# Nanobody mutations against holo-[acyl-carrier-protein] synthase

The target is holo-[acyl-carrier-protein] synthase from Bacillota: MYKIGVDMTTVSRIEKSSEKPNFLAHVFTQRELDAFYHRDKPKFASLAANFAAKEAFSKALGTGIRAFGFNDVEILRDELGAPYFNFYGKAAEIVSLGGYSAQVSLSHEGDTAIAMVLLEKTKNIINL

The starting nanobody and first reference, numbered sequentially like the target: EVQLVESGGGLVQAGGSLRLSCVASGITSRLLAMAWYRQPPGNERDWVATILIRETIYADSVKGRFTVSRDNAKNTLYLQMNSLEPEDTATYYCWDQRRNIWGQGTLVTVSS

Computed backbone of the complex, before any changes:
């Protein structure tokens, strides 16, 4: 069975929020921050897309964002630039118990970033 | 094309031990989120353990008895099963969570 979540956020809103102490460290893993800097400045479009992906993931699960920390959900890019998830802590437990495989697609245009998450629950496939 | 092949299953008496292997082929990047699941006869597949970048997590029923490890040089995931009980009888599967790829499984039978 499949579940879908979608979320949009504004790049400028993420940039403004980053002016608050510890916002970036509370929302993004160190690996996300390390991956999305250009000349010591955060790539806010990429970070906004990652933020939207964390929200879209929580929507797809139906748990709301408070079921796990933002840093329990990490989005990186592979060698072709395609986004993928890593899970930690409570998010990893939920994904493991549920048997979920997660796919994500990101887009950004102007000041808007969007993420779509597809969850596939694979528990029933082996029974066929 | 990525393939996972489990091995090491068999018949063992209660209290015994087994070590399962899962060999990944066709992988061009490191194995990251990998898991073991098991399907008892006539039942749904149950989660056993997941190995992640920074942690390994276990189902409550196997904590302290089962250990997951990996050898990145051989692209191999291991499941060490100790203090086996008849309730551990199942087909054991490895899973690549990111790619949603399953092995074909290896049968473990624990007799009383």
């Amino acid at each position: 069975m499949y579940k879908i979540g979608v979320d949009m956020t504004t790049v400028s809103r993420i940039e403004k929020s980053s002016e608050k102490p510890n916002f970036l460290a509370h929302v993004f893993t160190q690996r996300e921050l390390d991956a999305f800097y250009h000349r010591d400045k955060p790539k806010f479009a990429s970070l906004a897309a990652n933020f939207a992906a964390k929200e879209a993931f929580s929507k797809a699960l139906g748990t709301g964002i408070r079921a796990f920390g933002f840093n329990d959900v990490e989005i990186l890019r592979d060698e072709l630039g395609a986004p993928y998830f890593n899970f930690y802590g409570k998010a990893a437990e939920i994904v493991s118990l549920g048997g979920y495989s997660a796919q994500v697609s990101l887009s950004h245009e102007g000041d808007t970033a969007i993420a779509m998450v597809l969850l596939e629950k694979t528990k029933n496939i082996i029974n066929l | 094309e990525v393939q996972l092949v489990e091995s090491g299953g068999g018949l063992v008496q209660a209290g015994g031990s087994l070590r399962l292997s899962c060999v990944a082929s066709g992988i061009t990047s490191r194995l990251l989120a990998m898991a073991w699941y098991r399907q008892p006869p006539g039942n749904e597949r149950d989660w056993v353990a997941t190995i992640l970048i920074r942690e390994t997590i276990y189902a409550d029923s196997v904590k302290g008895r089962f250990t997951v490890s990996r050898d990145n040089a051989k692209n191999t995931l291991y499941l060490q099963m100790n203090s086996l009980e008849p309730e551990d009888t199942a087909t054991y599967y490895c899973w690549d969570q990111r790619r949603n790829i399953w092995g074909q499984g290896t049968l473990v039978t624990v007799s009383s």

All structures and binding outcomes here are computed predictions, not measurements.

## Glutamate 55 to leucine, arginine 98 to lysine

Introduce these mutations and the result is a steep decline in predicted binding. In the reference, Glu55 in CDR2 hydrogen-bonds to the target's Gly89 backbone, while Arg98 in CDR3 forms a salt bridge with its Asp78 and rests against its Tyr84. Leucine cannot make that hydrogen bond, and lysine keeps the charge without arginine's broad, flat tip. The design cannot be docked reliably, so either could be responsible.

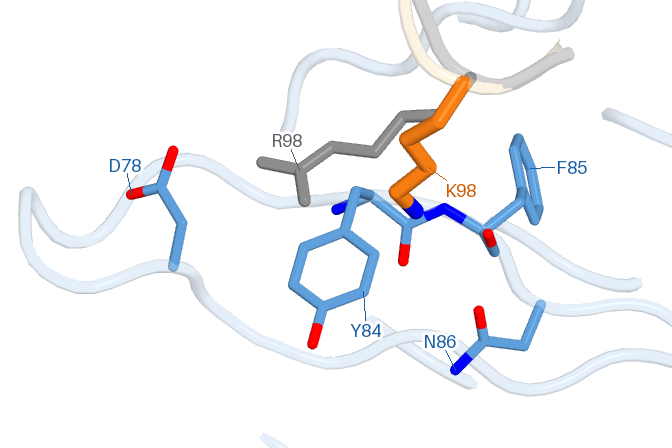
Arginine 98 to lysine, overlaid on the reference pose, with the old side chain gray, the new one orange and target Asp78, Tyr84 and Asn86 blue. Throughout, dashed lines are the polar contacts of just the one model drawn; the description keeps to bonds found in a majority of the models.

## Leucine 52 to lysine, isoleucine 57 to valine, arginine 98 to asparagine

Predicted binding by this design trails far behind the reference. In CDR2, Leu52 only grazes the target, whereas Ile57 lies against its Ala92 and Glu93. Valine shortens that side chain, and asparagine at 98 cannot form a salt bridge. No dependable pose emerges to show what matters most.

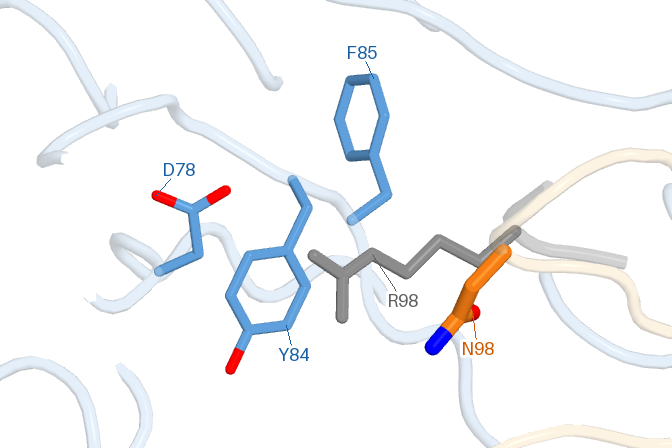
Arginine 98 to asparagine, overlaid on the reference pose, near target Asp78 and Tyr84.

## Serine 29 to threonine, leucine 32 to methionine, asparagine 100 to glycine

This design roughly keeps its predicted affinity, and the reference stays. Both CDR1 positions go from marginal contact to nothing steady. In CDR3, glycine gives up Asn100's hydrogen bond to the target's Glu120 and most contact with its Ser101, suggesting that these are dispensable here.

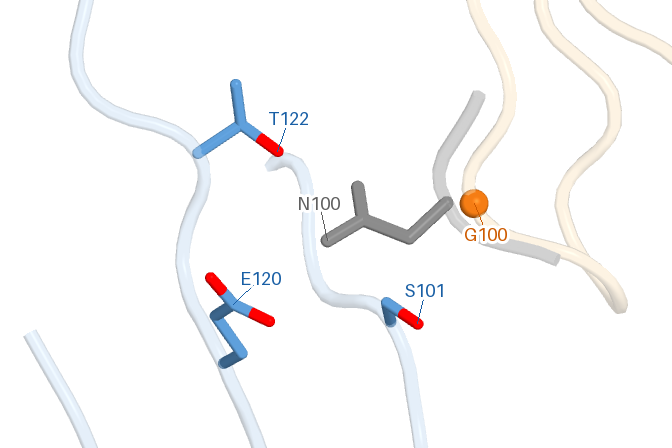
Asparagine 100 to glycine, near target Ser101, Glu120 and Thr122.

## Isoleucine 53 to proline, isoleucine 57 to valine, arginine 98 to lysine

According to the model, this trio likely diminishes binding greatly. Ile53 in CDR2 only brushes the target, but proline could distort the loop. The Ile57 and Arg98 contacts are also at stake again, and an uncertain pose leaves the cause open.

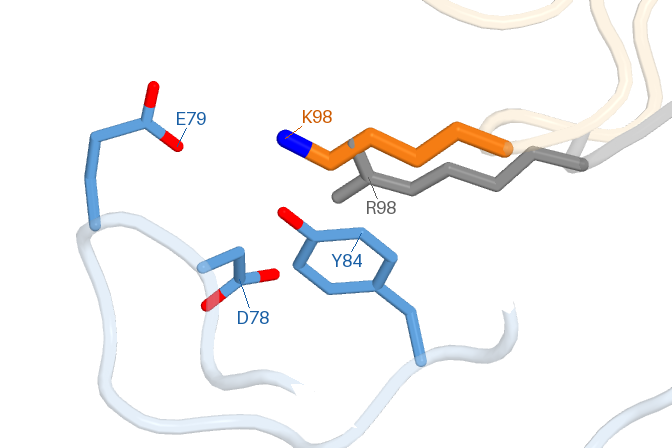
Arginine 98 to lysine, near target Asp78, Glu79 and Tyr84.

## Leucine 32 to methionine, threonine 50 to tyrosine, arginine 98 to tyrosine

What these mutations do is sharply reduce predicted binding, leaving no trustworthy pose. Met32 was tolerated earlier, so suspicion falls on the others. Tyrosine may be too bulky where Thr50 in CDR2 hydrogen-bonds to the target's Ser96, and at 98 it removes the positive charge.

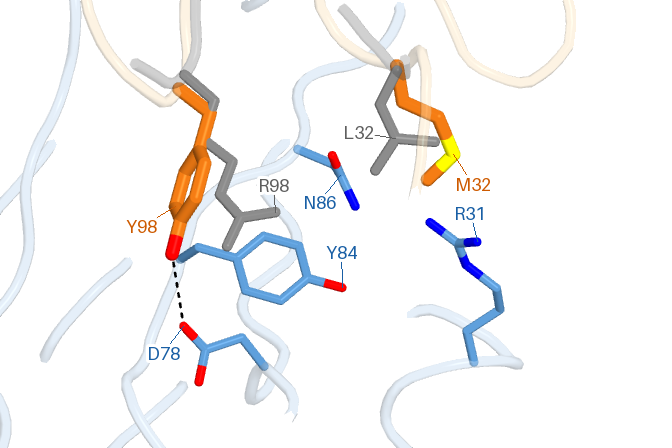
Arginine 98 to tyrosine and leucine 32 to methionine, near target Arg31, Asp78 and Tyr84.

## Leucine 32 to lysine, alanine 33 to methionine, isoleucine 53 to threonine

This design looks like a better binder in the model and becomes the reference. Met33 in CDR1 reaches the target's Phe87, where alanine had no steady contact. Thr53 hydrogen-bonds to the target's Arg31 and lies against its Tyr88. These gains may outweigh the like charge Lys32 brings near that arginine and the loss of Glu55's hydrogen bond.

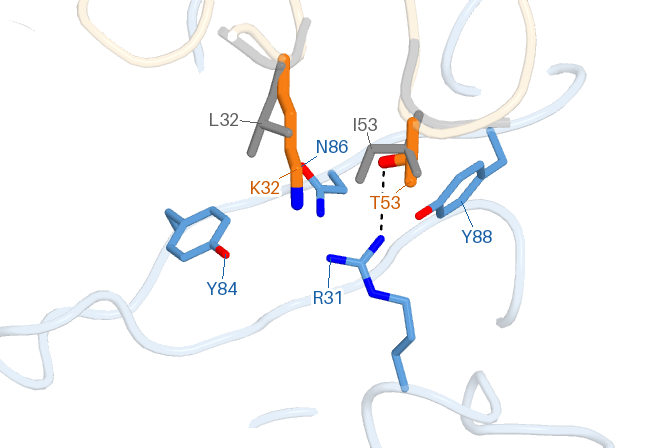
Isoleucine 53 to threonine and leucine 32 to lysine, near target Arg31, Tyr84 and Tyr88.

## Threonine 28 to valine, asparagine 100 to tyrosine

Introduce this pair and predicted binding falls steeply. Thr28 in CDR1 only skims the target's Glu79, while Asn100 sits against its Ser101. Since glycine was tolerated at 100, tyrosine's bulk may be the problem, though no reliable pose confirms it.

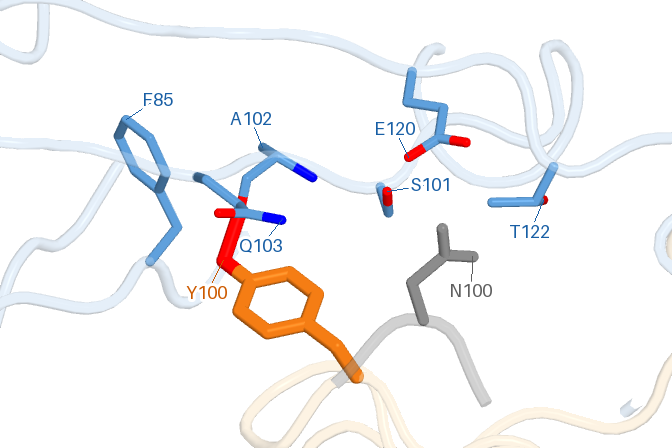
Asparagine 100 to tyrosine, near target Ser101, Gln103 and Glu120.

## Threonine 53 to serine, isoleucine 57 to serine, arginine 98 to tyrosine

Modelled binding falls far short of the reference. Ser53 loses the hydrogen bond to the target's Arg31 and the contact with its Tyr88, and Ser57 no longer holds its helix at Ala92 and Glu93. Tyr98 still meets the target's Tyr84 but forfeits the salt bridge. Contacts gained by the binder's Leu31 and Met33 apparently cannot compensate.

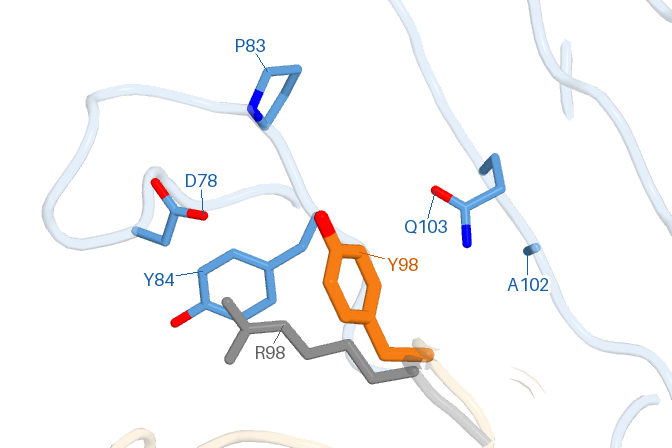
Arginine 98 to tyrosine, near target Asp78, Tyr84 and Gln103.

## Lysine 32 to tyrosine, threonine 53 to lysine, glutamine 97 to tyrosine

This design loses much of its predicted affinity and has no dependable pose. Tyr32 removes a positive charge near the target's Arg31, but Lys53 may put one back. In CDR3, tyrosine replaces Gln97, which hydrogen-bonds to the target's Tyr100 backbone, with a ring that may not fit.

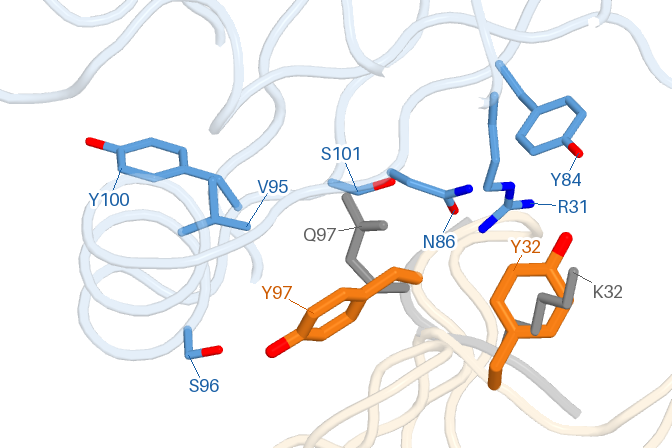
Glutamine 97 and lysine 32 to tyrosine, overlaid on the reference pose, near target Arg31, Tyr100 and Ser101.

## Arginine 30 to lysine, leucine 52 to glycine, threonine 53 to isoleucine

The model says this trio likely enhances binding greatly, making it the new reference. Lys30 in CDR1 engages the target's Glu79, where arginine had no steady contact. Gly52 gives up contact with the target's Ala92, and the restored Ile53 trades threonine's hydrogen bond for packing against its Arg31, Tyr84 and Asn86. The unchanged Lys32 now forms a salt bridge with the target's Glu79. Removing the side chain at 52 may let both loops settle, but no design isolates that mutation.

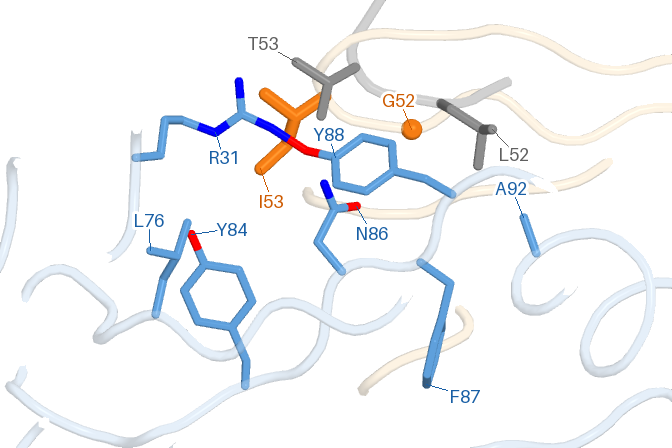
Threonine 53 to isoleucine and leucine 52 to glycine, near target Arg31, Tyr84 and Asn86.

## Glycine 52 to serine, isoleucine 57 to valine, asparagine 100 to tyrosine

The effect here is a large reduction in predicted binding. Ser52 reaches the target's Tyr88, Val57 lets go of its Ala92, and the new tyrosine trades the hydrogen bond to its Glu120 for one to its Ala102 backbone. The pose shifts and Lys32's salt bridge disappears, so the new contacts may come at CDR1's expense.

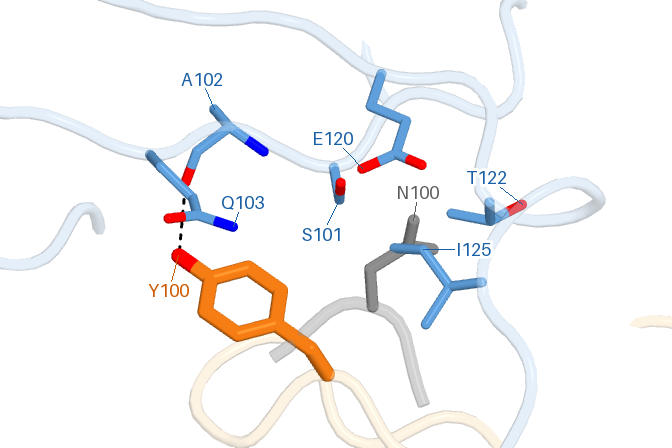
Asparagine 100 to tyrosine, near target Ala102, Gln103 and Glu120.

## Tryptophan 95 to asparagine, asparagine 100 to aspartate

This design looks like a much worse binder in the model. Trp95 in CDR3 covers the target's Gly99, Tyr100 and Ser101, a surface that the smaller asparagine abandons. Asp100 puts a negative charge beside the target's Glu120, and Lys32's salt bridge is lost too. Lost packing and repulsion may both contribute.

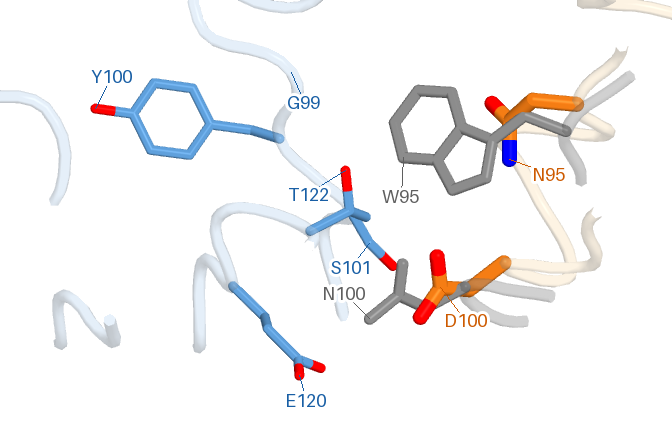
Asparagine 100 to aspartate and tryptophan 95 to asparagine, near target Tyr100, Ser101 and Glu120.

## Threonine 28 to leucine, arginine 54 to leucine

Introduce these leucines and predicted binding improves, so both carry forward in a new reference. Leu28 nestles against the target's Leu80, which threonine only grazed. Leu54 in CDR2 keeps contact with the target's Arg31 and adds its Tyr88. Better hydrophobic contact and removal of an arginine facing another arginine are plausible reasons.

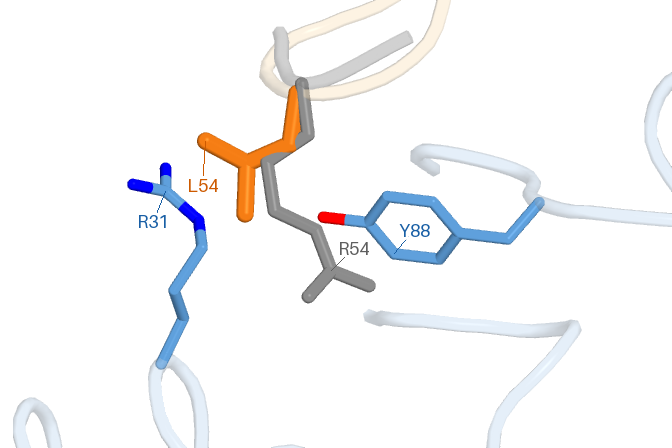
Arginine 54 to leucine, near target Arg31 and Tyr88.

## Lysine 32 to serine, threonine 50 to valine, isoleucine 57 to valine

Predicted binding trails the reference by a wide margin. Ser32 cannot form a salt bridge with the target's Glu79, Val50 lacks a hydroxyl for its Ser96, and Val57 offers its helix less surface. With the pose uncertain, these remain possible explanations only.

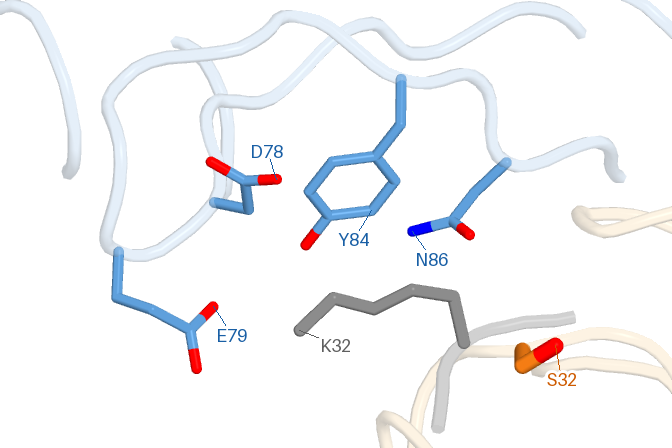
Lysine 32 to serine, near target Asp78, Glu79 and Tyr84.

## Isoleucine 53 to leucine, glutamate 55 to lysine

This design keeps about the same predicted affinity and is not carried forward. Leu53 reproduces isoleucine's contacts, including a backbone hydrogen bond to the target's Asn86. Lys55 still lies against the target's Tyr88 but drops the hydrogen bond to its Gly89, which suggests that neither this bond nor the negative charge is essential.

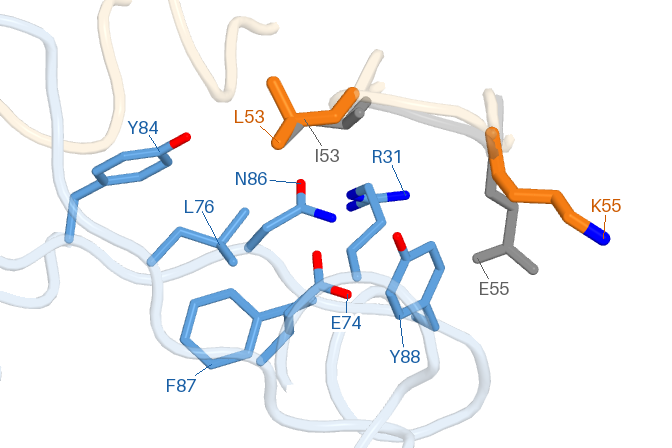
Isoleucine 53 to leucine and glutamate 55 to lysine, near target Arg31, Asn86 and Tyr88.

## Lysine 30 to glycine, lysine 32 to aspartate

Going by the model, this pair likely diminishes binding. Gly30 gives up only a faint contact, but Asp32 loses the salt bridge to the target's Glu79 and the contact with its Tyr84. Leu28 and Ile53 also shed contacts. An acidic side chain probably suits this acidic target loop poorly.

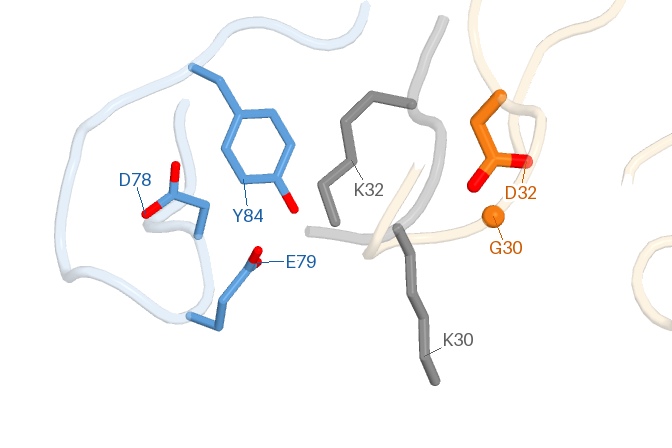
Lysine 32 to aspartate and lysine 30 to glycine, near target Asp78, Glu79 and Tyr84.

## Glutamate 55 to lysine, glutamine 97 to leucine

What this pair does is cut predicted binding heavily. Lys55 behaves as it did when tolerated alongside Leu53, which points to position 97. There, leucine gains contact with the target's Val95 but cannot make glutamine's hydrogen bond to its Tyr100 backbone, possibly leaving a polar group unpaired. The binder's Glu44 and Arg45 also lose hold of the target's Asn124.

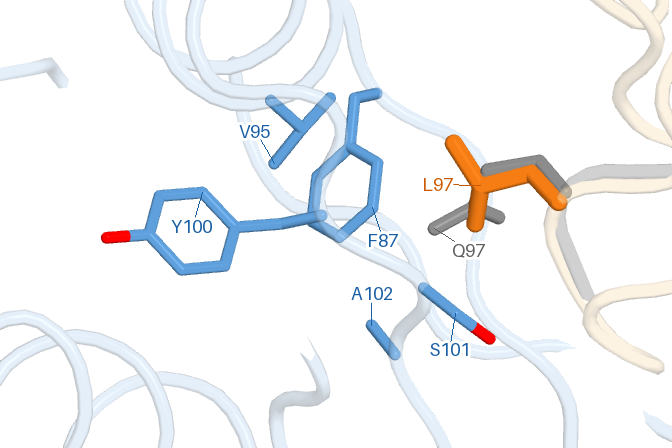
Glutamine 97 to leucine, near target Val95, Tyr100 and Ser101.

## Threonine 50 to proline, glutamate 55 to asparagine, glutamine 97 to tyrosine

This design looks like a far weaker binder in the model, with no reliable placement. Position 55 has tolerated change, so the likelier causes are proline removing Thr50's hydroxyl and tyrosine displacing Gln97's amide.

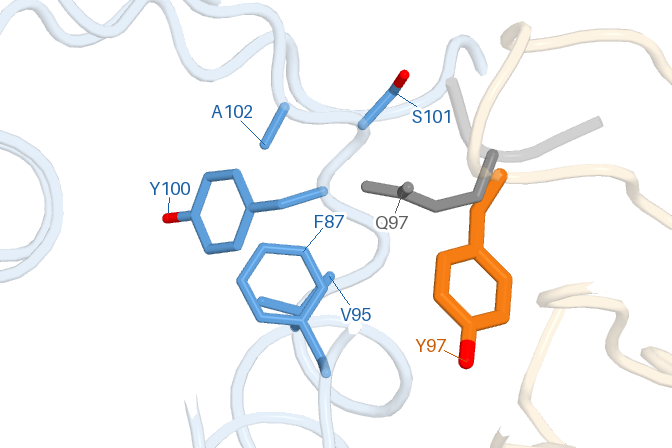
Glutamine 97 to tyrosine, near target Phe87, Val95 and Tyr100.

## Tryptophan 95 to serine, arginine 98 to leucine

Introduce these mutations and predicted binding drops sharply. Ser95 keeps none of tryptophan's steady contacts. Leu98 finds the target's Phe87 and Ala102 but leaves its Asp78 and Tyr84, and Lys32's salt bridge also goes. The new contacts seem a poor substitute.

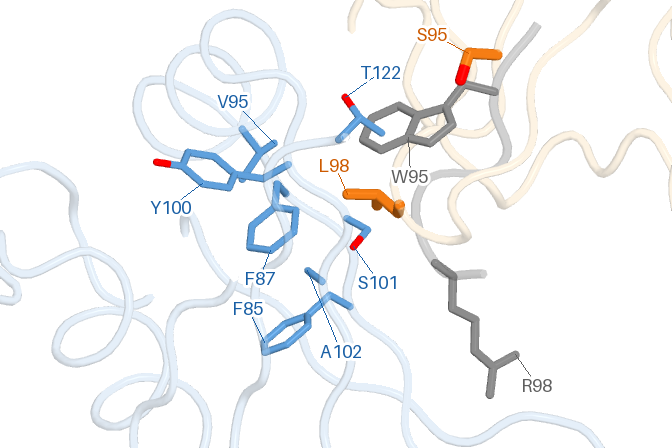
Arginine 98 to leucine and tryptophan 95 to serine, near target Phe87, Tyr100 and Ser101.

## What the predictions favor

The best design is the reference that introduced Leu28 and Leu54: EVQLVESGGGLVQAGGSLRLSCVASGILSKLKMMAWYRQPPGNERDWVATIGILETIYADSVKGRFTVSRDNAKNTLYLQMNSLEPEDTATYYCWDQRRNIWGQGTLVTVSS

It also carries Lys30, Lys32, Met33 and Gly52. It is predicted to bind far better than the starting nanobody, with a confidently modelled interface.

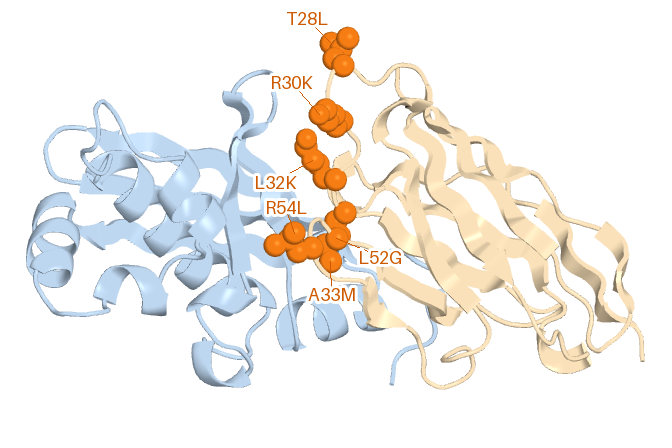
The final complex, with the target pale blue, the binder pale orange and side chains that differ from the start as orange spheres.

The predictions favor positive charge facing the target's Asp78 and Glu79, supplied by Arg98 and Lys32. Every design replacing Arg98, even with lysine, fares much worse, although always alongside other mutations.

They also favor hydrophobic side chains in the binder: Leu28 on the target's Leu80, Met33 on its Phe87, isoleucine or leucine at 53 on its Tyr84, Leu54 on its Tyr88, Ile57 on its helix and Trp95 across its Gly99 to Ser101. Polar Thr50 and Gln97 appear worth keeping for their hydrogen bonds, and glycine at 52 may give the loops room. Framework residues Tyr37, Glu44, Arg45, Trp47 and Trp102, never varied, hold the target's helix and C-terminal tail.

Position 55 tolerates lysine and position 100 tolerates glycine. The predictions disfavor designs with aspartate at 32 or 100, tyrosine or leucine at 97, tyrosine at 100, proline in CDR2, or smaller side chains at 57 and 95.